# Shaping a minibinder for an Acinetobacter Knr4/Smi1-like protein

The binder covered a surface made mostly of loops on its target, a Knr4/Smi1-like domain-containing protein from Acinetobacter. Methionine, isoleucine and aromatic side chains offered nonpolar packing, while aspartates, other polar groups and exposed backbone offered salt bridges and hydrogen bonds. All structures and outcomes described here were computed, and none was measured.

Target sequence: MPYQNLNIMYDFGPIDVEVIENFEQDKKINFPLSYKNLMTCHNGVQFIENSFEYSDSNNEIGESSIGFCCFGKELGGDHIENCQDQDIYGQDRIVIFGLNGCGDYIGFDYRSDVNNPKVVLMYHDQYIKDQHGQPKLKLVEVSDSFDNFLSLLR

Starting binder, 90 residues: RRIYIVVYADELEAALDVLREHFGELEVREEDGDIDIIPVRSPDVDIYAYRWEVRGKEFVTFIIESGDRDLLRALYIDIKRAAKAVRAAQ

Predicted complex (target, then binder):
């Protein structure tokens, strides 16, 4: 399992996979299998190893963290349904699955491949303009897959 | 700006010591798991914490709000480092 070397700080326990599948149907996306397996067993998990490095848009090394959003209405959890606000993000086909400790968003980027999303970090407070002059949140690619993203956690 | 930091409940005092290193004297008041943390000499930062539990484990989440980005980054790093040191001593 891709997360076998990661230690769980907390999770909200197992959930019925149908909960995740209903979200996939509603958003018209397919989550990575390893993500679904993880969330089915460890809904809304936070690992002890929750930090990762990435190359920002200036080719400088950034460091960030992740806590996974949870499915359902778990007390104390960041509910994944409440994290999907495309008007705030200014771009479609990004499905948020985690938050960092500074309010930024970690998401699956389906813009290039509806079945094999990349993992991106989207800054909550940095805006750029799209080709029509409209604001959107700045984002950077963190990893080319969820499995590779898990391998970055330390 | 706002940061969130989760620590185990038994790491609370180590996190408070980090805050004292940054801000000096703190007024700390806890009622029903809600923890108000008031830096006596630094009124331009808002610090709040709360206790919570899930699946038999207890945690504290700090919510720290300030206009000073560098301060928030330093607090995030320092509190996480202090929490890790408590874990390593156990």
């Amino acid at each position: 399992m891709p997360y076998q070397n990661l230690n769980i700080m907390y999770d909200f326990g197992p959930i019925d996979v149908e909960v995740i599948e209903n979200f996939e149907q509603d958003k018209k996306i397919n989550f990575p299998l390893s993500y679904k397996n993880l969330m089915t067993c460890h809904n809304g998990v936070q690992f002890i190893e929750n930090s990762f490095e990435y190359s920002d848009s200036n080719n400088e090394i950034g460091e960030s963290s992740i806590g996974f959003c949870c499915f359902g209405k778990e007390l104390g959890g960041d509910h994944i349904e409440n994290c999907q606000d495309q008007d705030i993000y200014g771009q479609d086909r990004i499905v948020i699955f985690g938050l960092n400790g500074c309010g930024d968003y970690i998401g699956f980027d389906y813009r290039s491949d509806v079945n094999n999303p990349k993992v991106v970090l989207m800054y909550h407070d940095q805006y750029i303009k799209d080709q029509h002059g409209q604001p959107k949140l700045k984002l950077v690619e963190v990893s080319d897959s969820f499995d590779n993203f898990l391998s970055l956690l330390r | 700006r706002r940061i969130y930091i989760v620590v185990y409940a038994d790491e609370l005092e180590a996190a408070l010591d980090v805050l004292r290193e940054h801000f000096g004297e703190l007024e700390v008041r806890e009622e029903d798991g809600d923890i108000d943390i008031i830096p006596v000499r630094s009124p331009d930062v808002d610090i709040y914490a709360y206790r919570w539990e899930v699946r038999g484990k207890e945690f504290v989440t700090f919510i720290i709000e300030s206009g000073d980005r560098d301060l928030l980054r330093a607090l995030y790093i320092d509190i996480k480092r202090a929490a890790k040191a408590v874990r390593a001593a156990q």

Each design added mutations to the best design so far. Residues belong to the binder unless marked as the target's.

## Design 1

With p.Val54Ala and p.Arg55Lys, computed binding went down sharply. Val54, on strand 4, had packed against target Tyr10 and Phe12. Loop residue Arg55 had formed a salt bridge with target Asp11 and lain against target Phe12 and Gly13. The variant could not be placed reliably, suggesting that retaining the charge alone was insufficient.

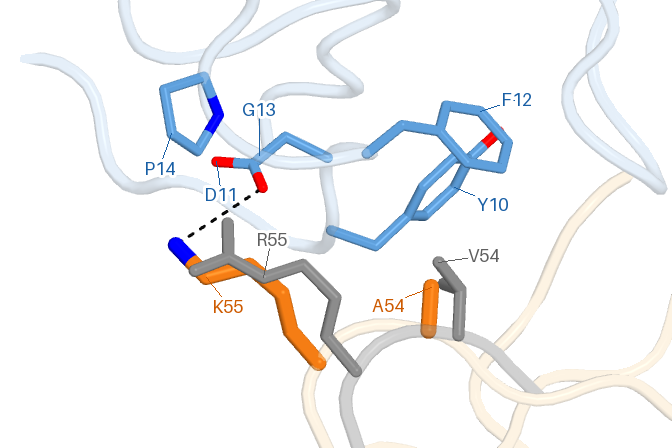
Mutations p.Arg55Lys and p.Val54Ala, with old side chains gray, new ones orange, and target Tyr10 through Pro14 blue. Dashes in these pictures mark polar contacts in a single prediction; the discussion ignores those that don't recur across predictions.

## Design 2

The strand 1 mutations p.Val7Thr and p.Tyr8Asn greatly decreased predicted affinity. Val7 had only grazed target Met9, whereas Tyr8 had rested on target Met9 and Ile48. No dependable binding mode remained, plausibly because a small amide could not replace the ring.

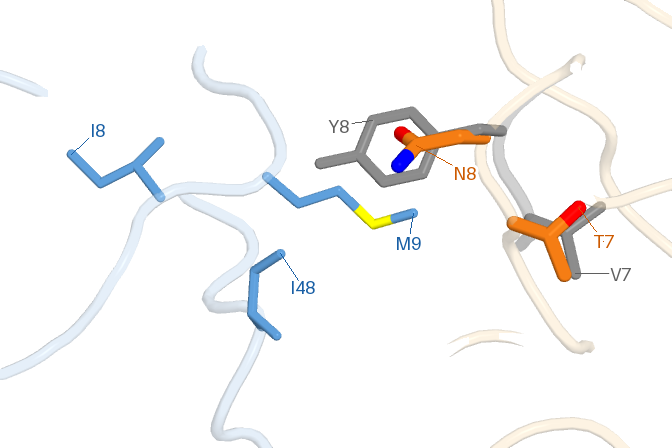
Mutations p.Tyr8Asn and p.Val7Thr beside target Ile8, Met9 and Ile48.

## Design 3

Combining p.Tyr4Asn with p.Lys80His left the ranking essentially unchanged, and neither was kept. Asn4 preserved strand 1's hydrogen bond to target Gly101, which used only backbone atoms. On helix 2, His80 gave up lysine's hydrogen bond to target Asn50 without evident net cost.

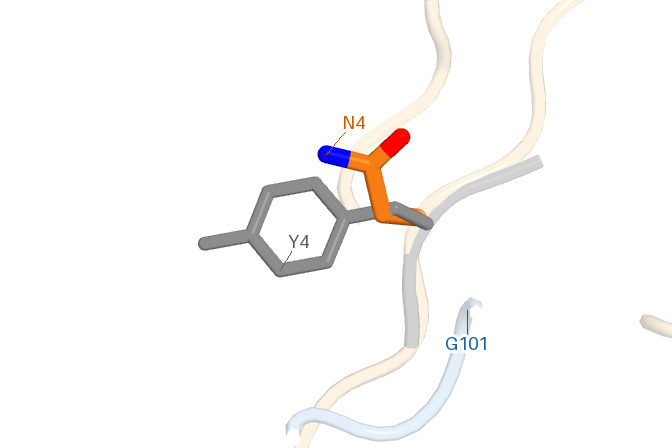
Mutation p.Tyr4Asn beside target Gly101.

## Design 4

Together, p.Tyr8Arg and p.Val54Ala were predicted to destabilize the complex severely. Tyr8 had covered target Met9 and Ile48, and Val54 target Tyr10 and Phe12. Adding charge at one nonpolar patch while trimming the side chain at the other probably explained why no convincing complex emerged.

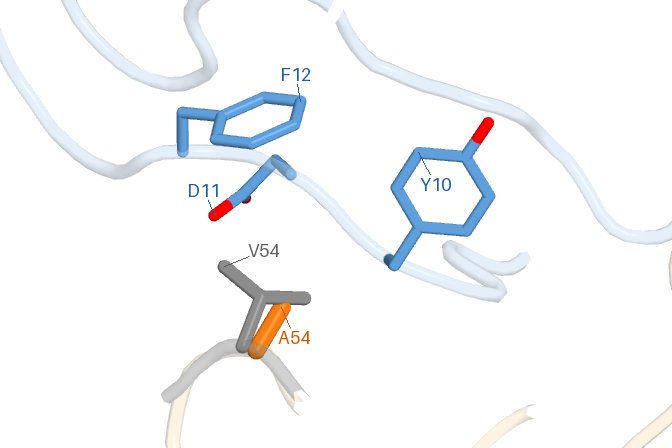
Mutation p.Val54Ala, overlaid on the earlier pose, with target Tyr10, Asp11 and Phe12.

## Design 5

The design carrying p.Arg1Gly and p.Arg55Ser ranked lower. Gly1 lost the salt bridge to target Asp125, and Ser55 merely brushed target Asp11. New packing, by Trp52 on target Phe12 and Gly76 and by Tyr76 on target Cys102, apparently did not compensate.

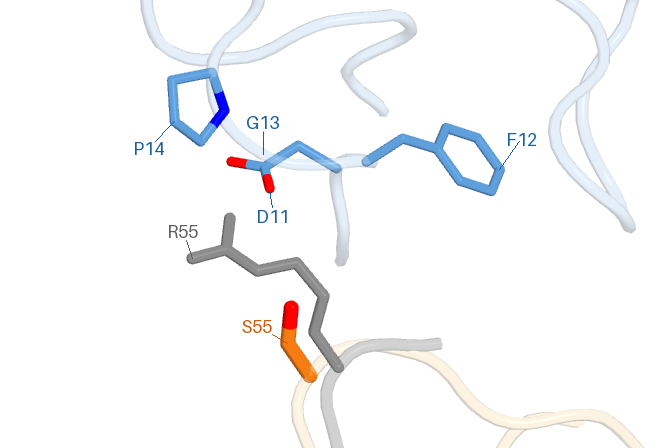
Mutation p.Arg55Ser near target Asp11 through Pro14.

## Design 6

Predicted affinity increased with p.Tyr4Val and p.Lys80Gln, making this the best design so far. Val4 kept the backbone bond to target Gly101, Gln80 made only light contact with target Asn50, and Tyr76 gained packing against target Cys102. Valine's preference for strands may have helped, but neither mutation was tested alone.

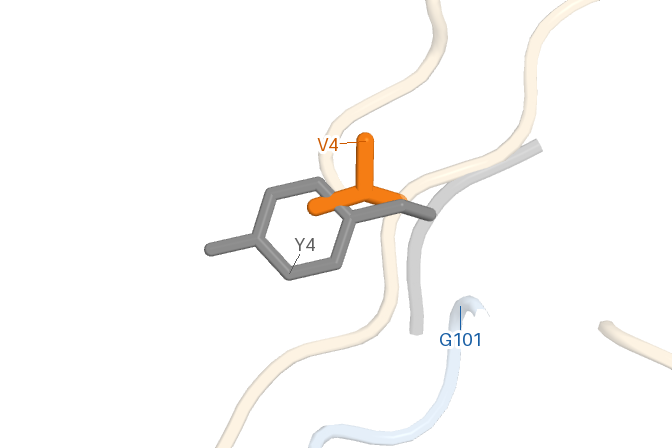
Mutation p.Tyr4Val beside target Gly101.

## Design 7

The pair p.Val54Phe and p.Arg73Glu was expected to hurt binding greatly, and gave no reliable pose. Phenylalanine may have been too large for valine's place against target Tyr10 and Phe12. On helix 2, Arg73 had lightly touched target Cys102 and Asp104, and that aspartate could repel a glutamate.

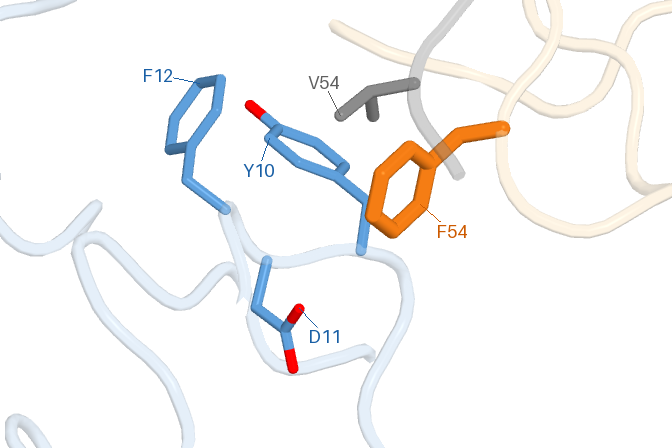
Mutation p.Val54Phe with target Tyr10, Asp11 and Phe12.

## Design 8

After p.Arg2His and p.Phe59Arg, computed binding went far down and the binder's placement became uncertain. Arg2 had scarcely met target Gly101 and Cys102, but Phe59, on strand 5, had packed against target Met9 and Tyr10. Charge at that nonpolar contact was the likelier cause.

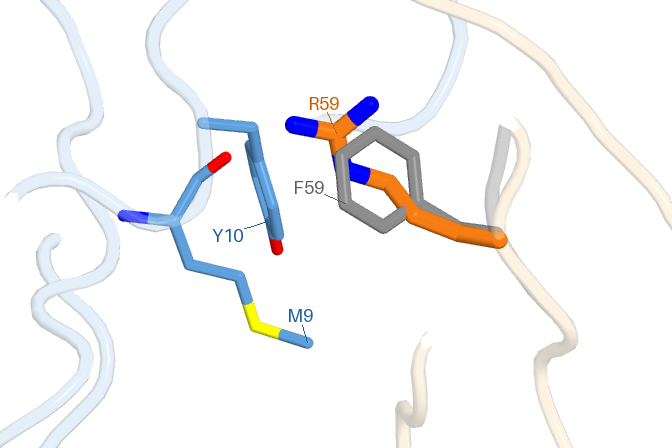
Mutation p.Phe59Arg, overlaid on the earlier pose, with target Met9 and Tyr10.

## Design 9

Mutations p.Tyr8Phe and p.Ile77Arg were predicted to stabilize the complex, and both were carried forward. Phe8 still covered target Met9 and Ile48, perhaps more favorably without a hydroxyl to accommodate. Position 77, on helix 2, had no consistent target contact before or after, so the contacts alone did not explain the gain.

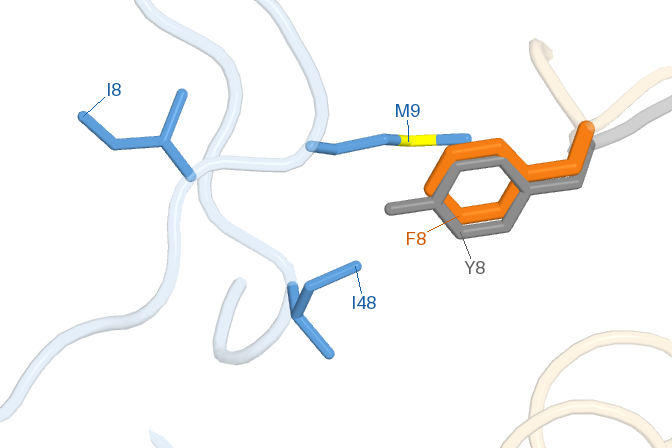
Mutation p.Tyr8Phe beside target Ile8, Met9 and Ile48.

## Design 10

Introducing p.Val6His and p.Lys57Arg decreased predicted affinity. On strand 1, Val6 had rested on target Tyr10, and the larger, more polar histidine also reached target Met9. On strand 5, Arg57 lost lysine's hydrogen bond to the backbone of target Met9. Either crowding or the missing bond could have been responsible.

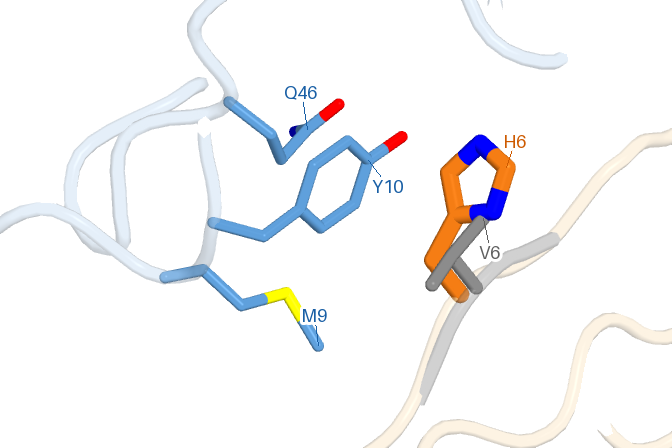
Mutation p.Val6His with target Met9, Tyr10 and Gln46.

## Design 11

With p.Val6Leu and p.Arg69His, the binder ranked much lower. Leu6 touched target Met9 as well as Tyr10, while His69, on helix 2, lost arginine's salt bridge to target Asp125. That loss may have dominated, although leucine might also have fitted less well than compact valine.

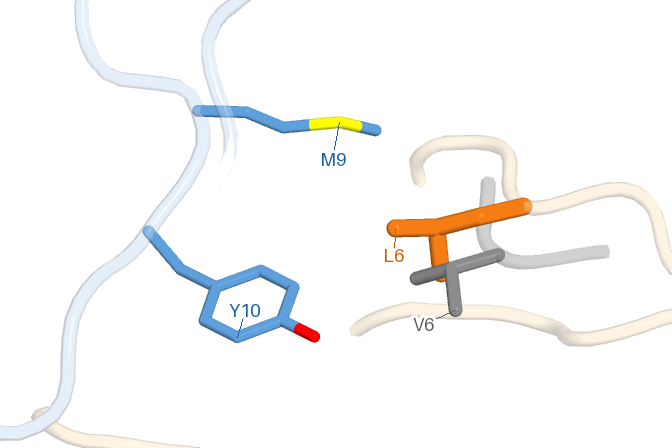
Mutation p.Val6Leu beside target Met9 and Tyr10.

## Design 12

Pairing p.Val54Phe with p.Phe59Gly sent computed binding steeply down, leaving no trustworthy pose. Both original residues had packed against target Tyr10, with Val54 also meeting target Phe12 and Phe59 target Met9. Added bulk at one position and a missing side chain at the other probably spoiled this shared surface.

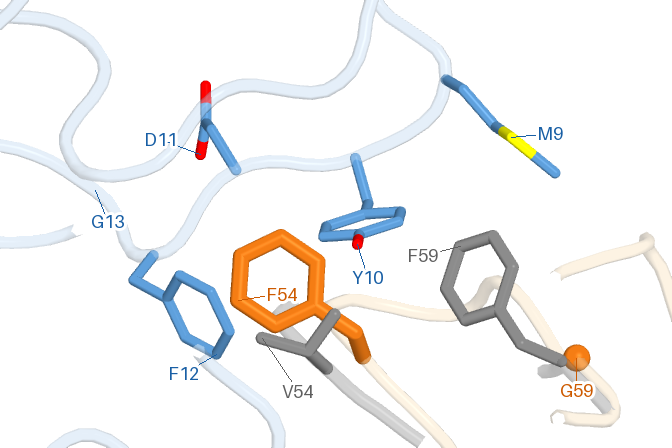
Mutations p.Val54Phe and p.Phe59Gly, overlaid on the earlier pose, with target Met9 through Gly13.

## Design 13

Mutations p.Arg55Glu and p.Arg87Val were predicted to destabilize the complex strongly. Glu55 put a negative charge beside target Asp11, presumably turning a salt bridge into repulsion. On helix 2, the short Val87 hardly reached target Ile48, against which arginine had packed.

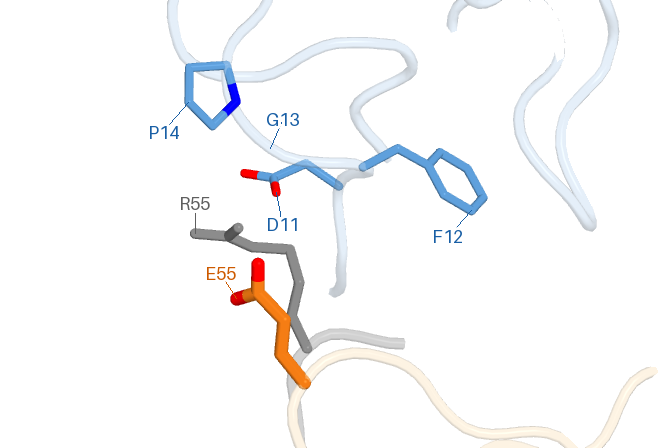
Mutation p.Arg55Glu near target Asp11 through Pro14.

## Design 14

Computed binding went up with p.Ile3Met and p.Phe59Leu, and this became the best design so far. Met3 maintained strand 1's packing against target Cys102, while Leu59 kept target Tyr10 but released target Met9. Elsewhere, Lys57 gained packing on target Tyr10 and Tyr76 on target Ser65, and Gln80 gained a hydrogen bond to target Asn50. The benefit may therefore have come from a resettling of the interface.

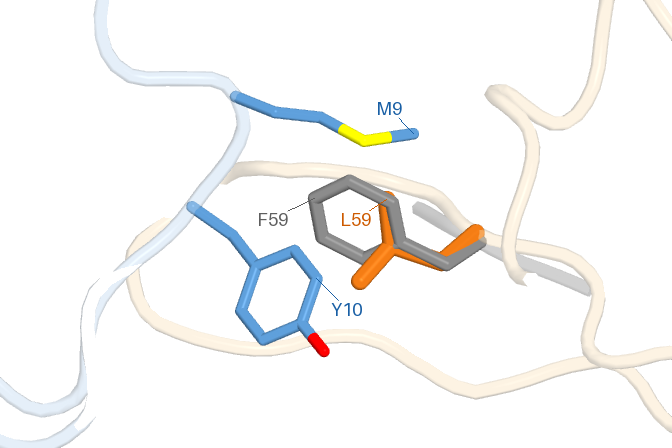
Mutation p.Phe59Leu beside target Met9 and Tyr10.

## Design 15

With p.Arg77Val and p.Lys84Met, both on helix 2, predicted affinity held about level, and the pair was not retained. Val77 lost a glancing contact with target Glu63. Met84 exchanged a hydrogen bond to the backbone of target Arg154 for packing against target Ile48, possibly an even trade.

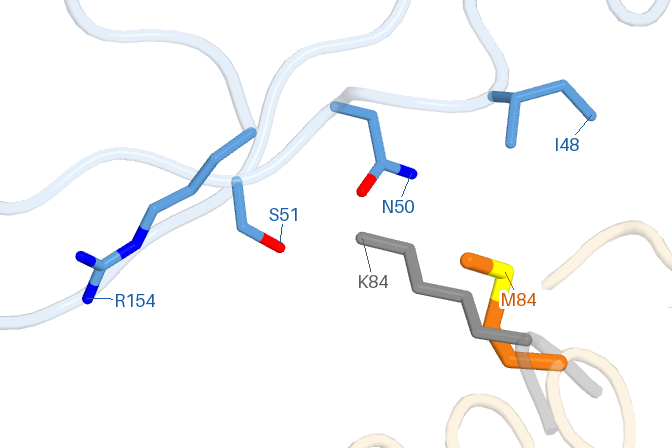
Mutation p.Lys84Met with target Ile48, Asn50, Ser51 and Arg154.

## Design 16

The variant with p.Arg1Gly and p.Arg87Leu ranked alongside the best design so far without replacing it. Leu87 packed against target Ile48 as arginine had, suggesting that this contact needed reach more than charge. Gly1 lost the salt bridge to target Asp125, which appeared dispensable here.

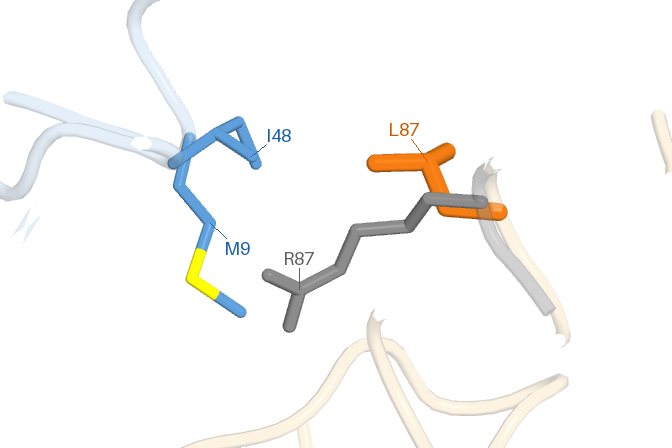
Mutation p.Arg87Leu near target Met9 and Ile48.

## Design 17

Mutations p.Val7Tyr and p.Arg73Gln were expected to hurt binding and were dropped. Tyr7, like valine, only skimmed target Met9. Neutral Gln73 lost the salt bridge that Arg73 by then made with target Asp104, and Tyr76 lost its packing on target Ser65, Gly101 and Cys102. The bridge may have helped seat helix 2.

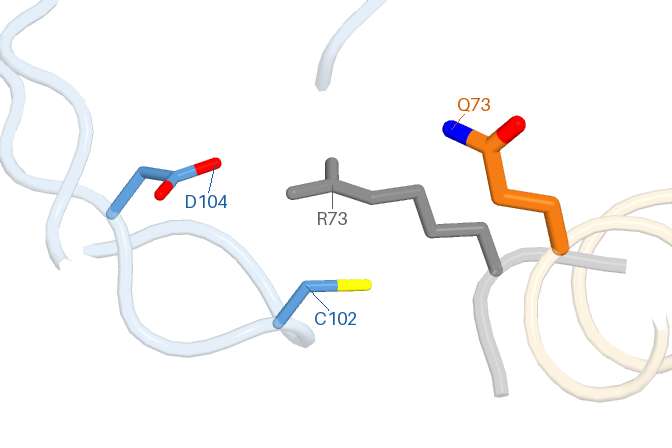
Mutation p.Arg73Gln beside target Cys102 and Asp104.

## What the predictions favored

Design 14 was the best overall and ranked far higher than the start. It carried p.Ile3Met, p.Tyr4Val, p.Tyr8Phe, p.Phe59Leu, p.Ile77Arg and p.Lys80Gln, and its interface was predicted with confidence.

Final binder: RRMVIVVFADELEAALDVLREHFGELEVREEDGDIDIIPVRSPDVDIYAYRWEVRGKELVTFIIESGDRDLLRALYRDIQRAAKAVRAAQ

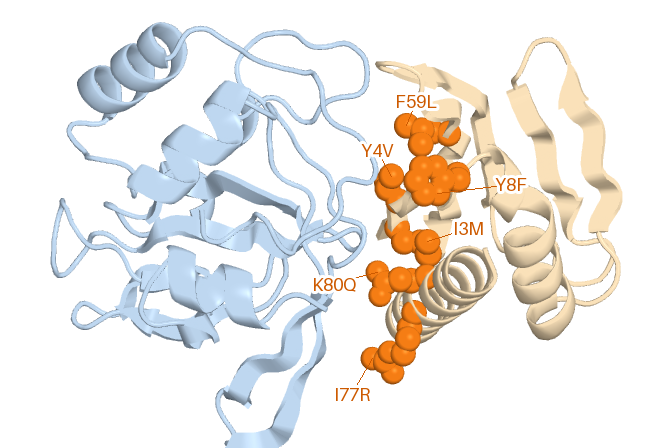
The final complex, with the target pale blue, the binder pale orange, and side chains differing from the start as orange spheres.

The predictions favored a fitted nonpolar surface over target Met9, Tyr10, Phe12 and Ile48. The binder supplied it through an aromatic ring at position 8, compact valines at 6 and 54, Trp52, and a sizeable hydrophobic residue at 59. Met3 covered target Cys102, while position 4 bonded to target Gly101 through its backbone and accepted varied side chains.

Around this surface, they favored arginines at 55, 69 and 73, facing target Asp11, Asp125 and Asp104 respectively. Lys57, Tyr76 and Gln80 added hydrogen bonds, whereas positions 1, 77, 84 and 87 tolerated some substitution.

Because mutations came in pairs, these individual roles remained inferences. The predictions argued against placing charge in the nonpolar patch, shrinking or enlarging Val54, enlarging Val6, and removing or reversing the positive charges at 55, 69 and 73.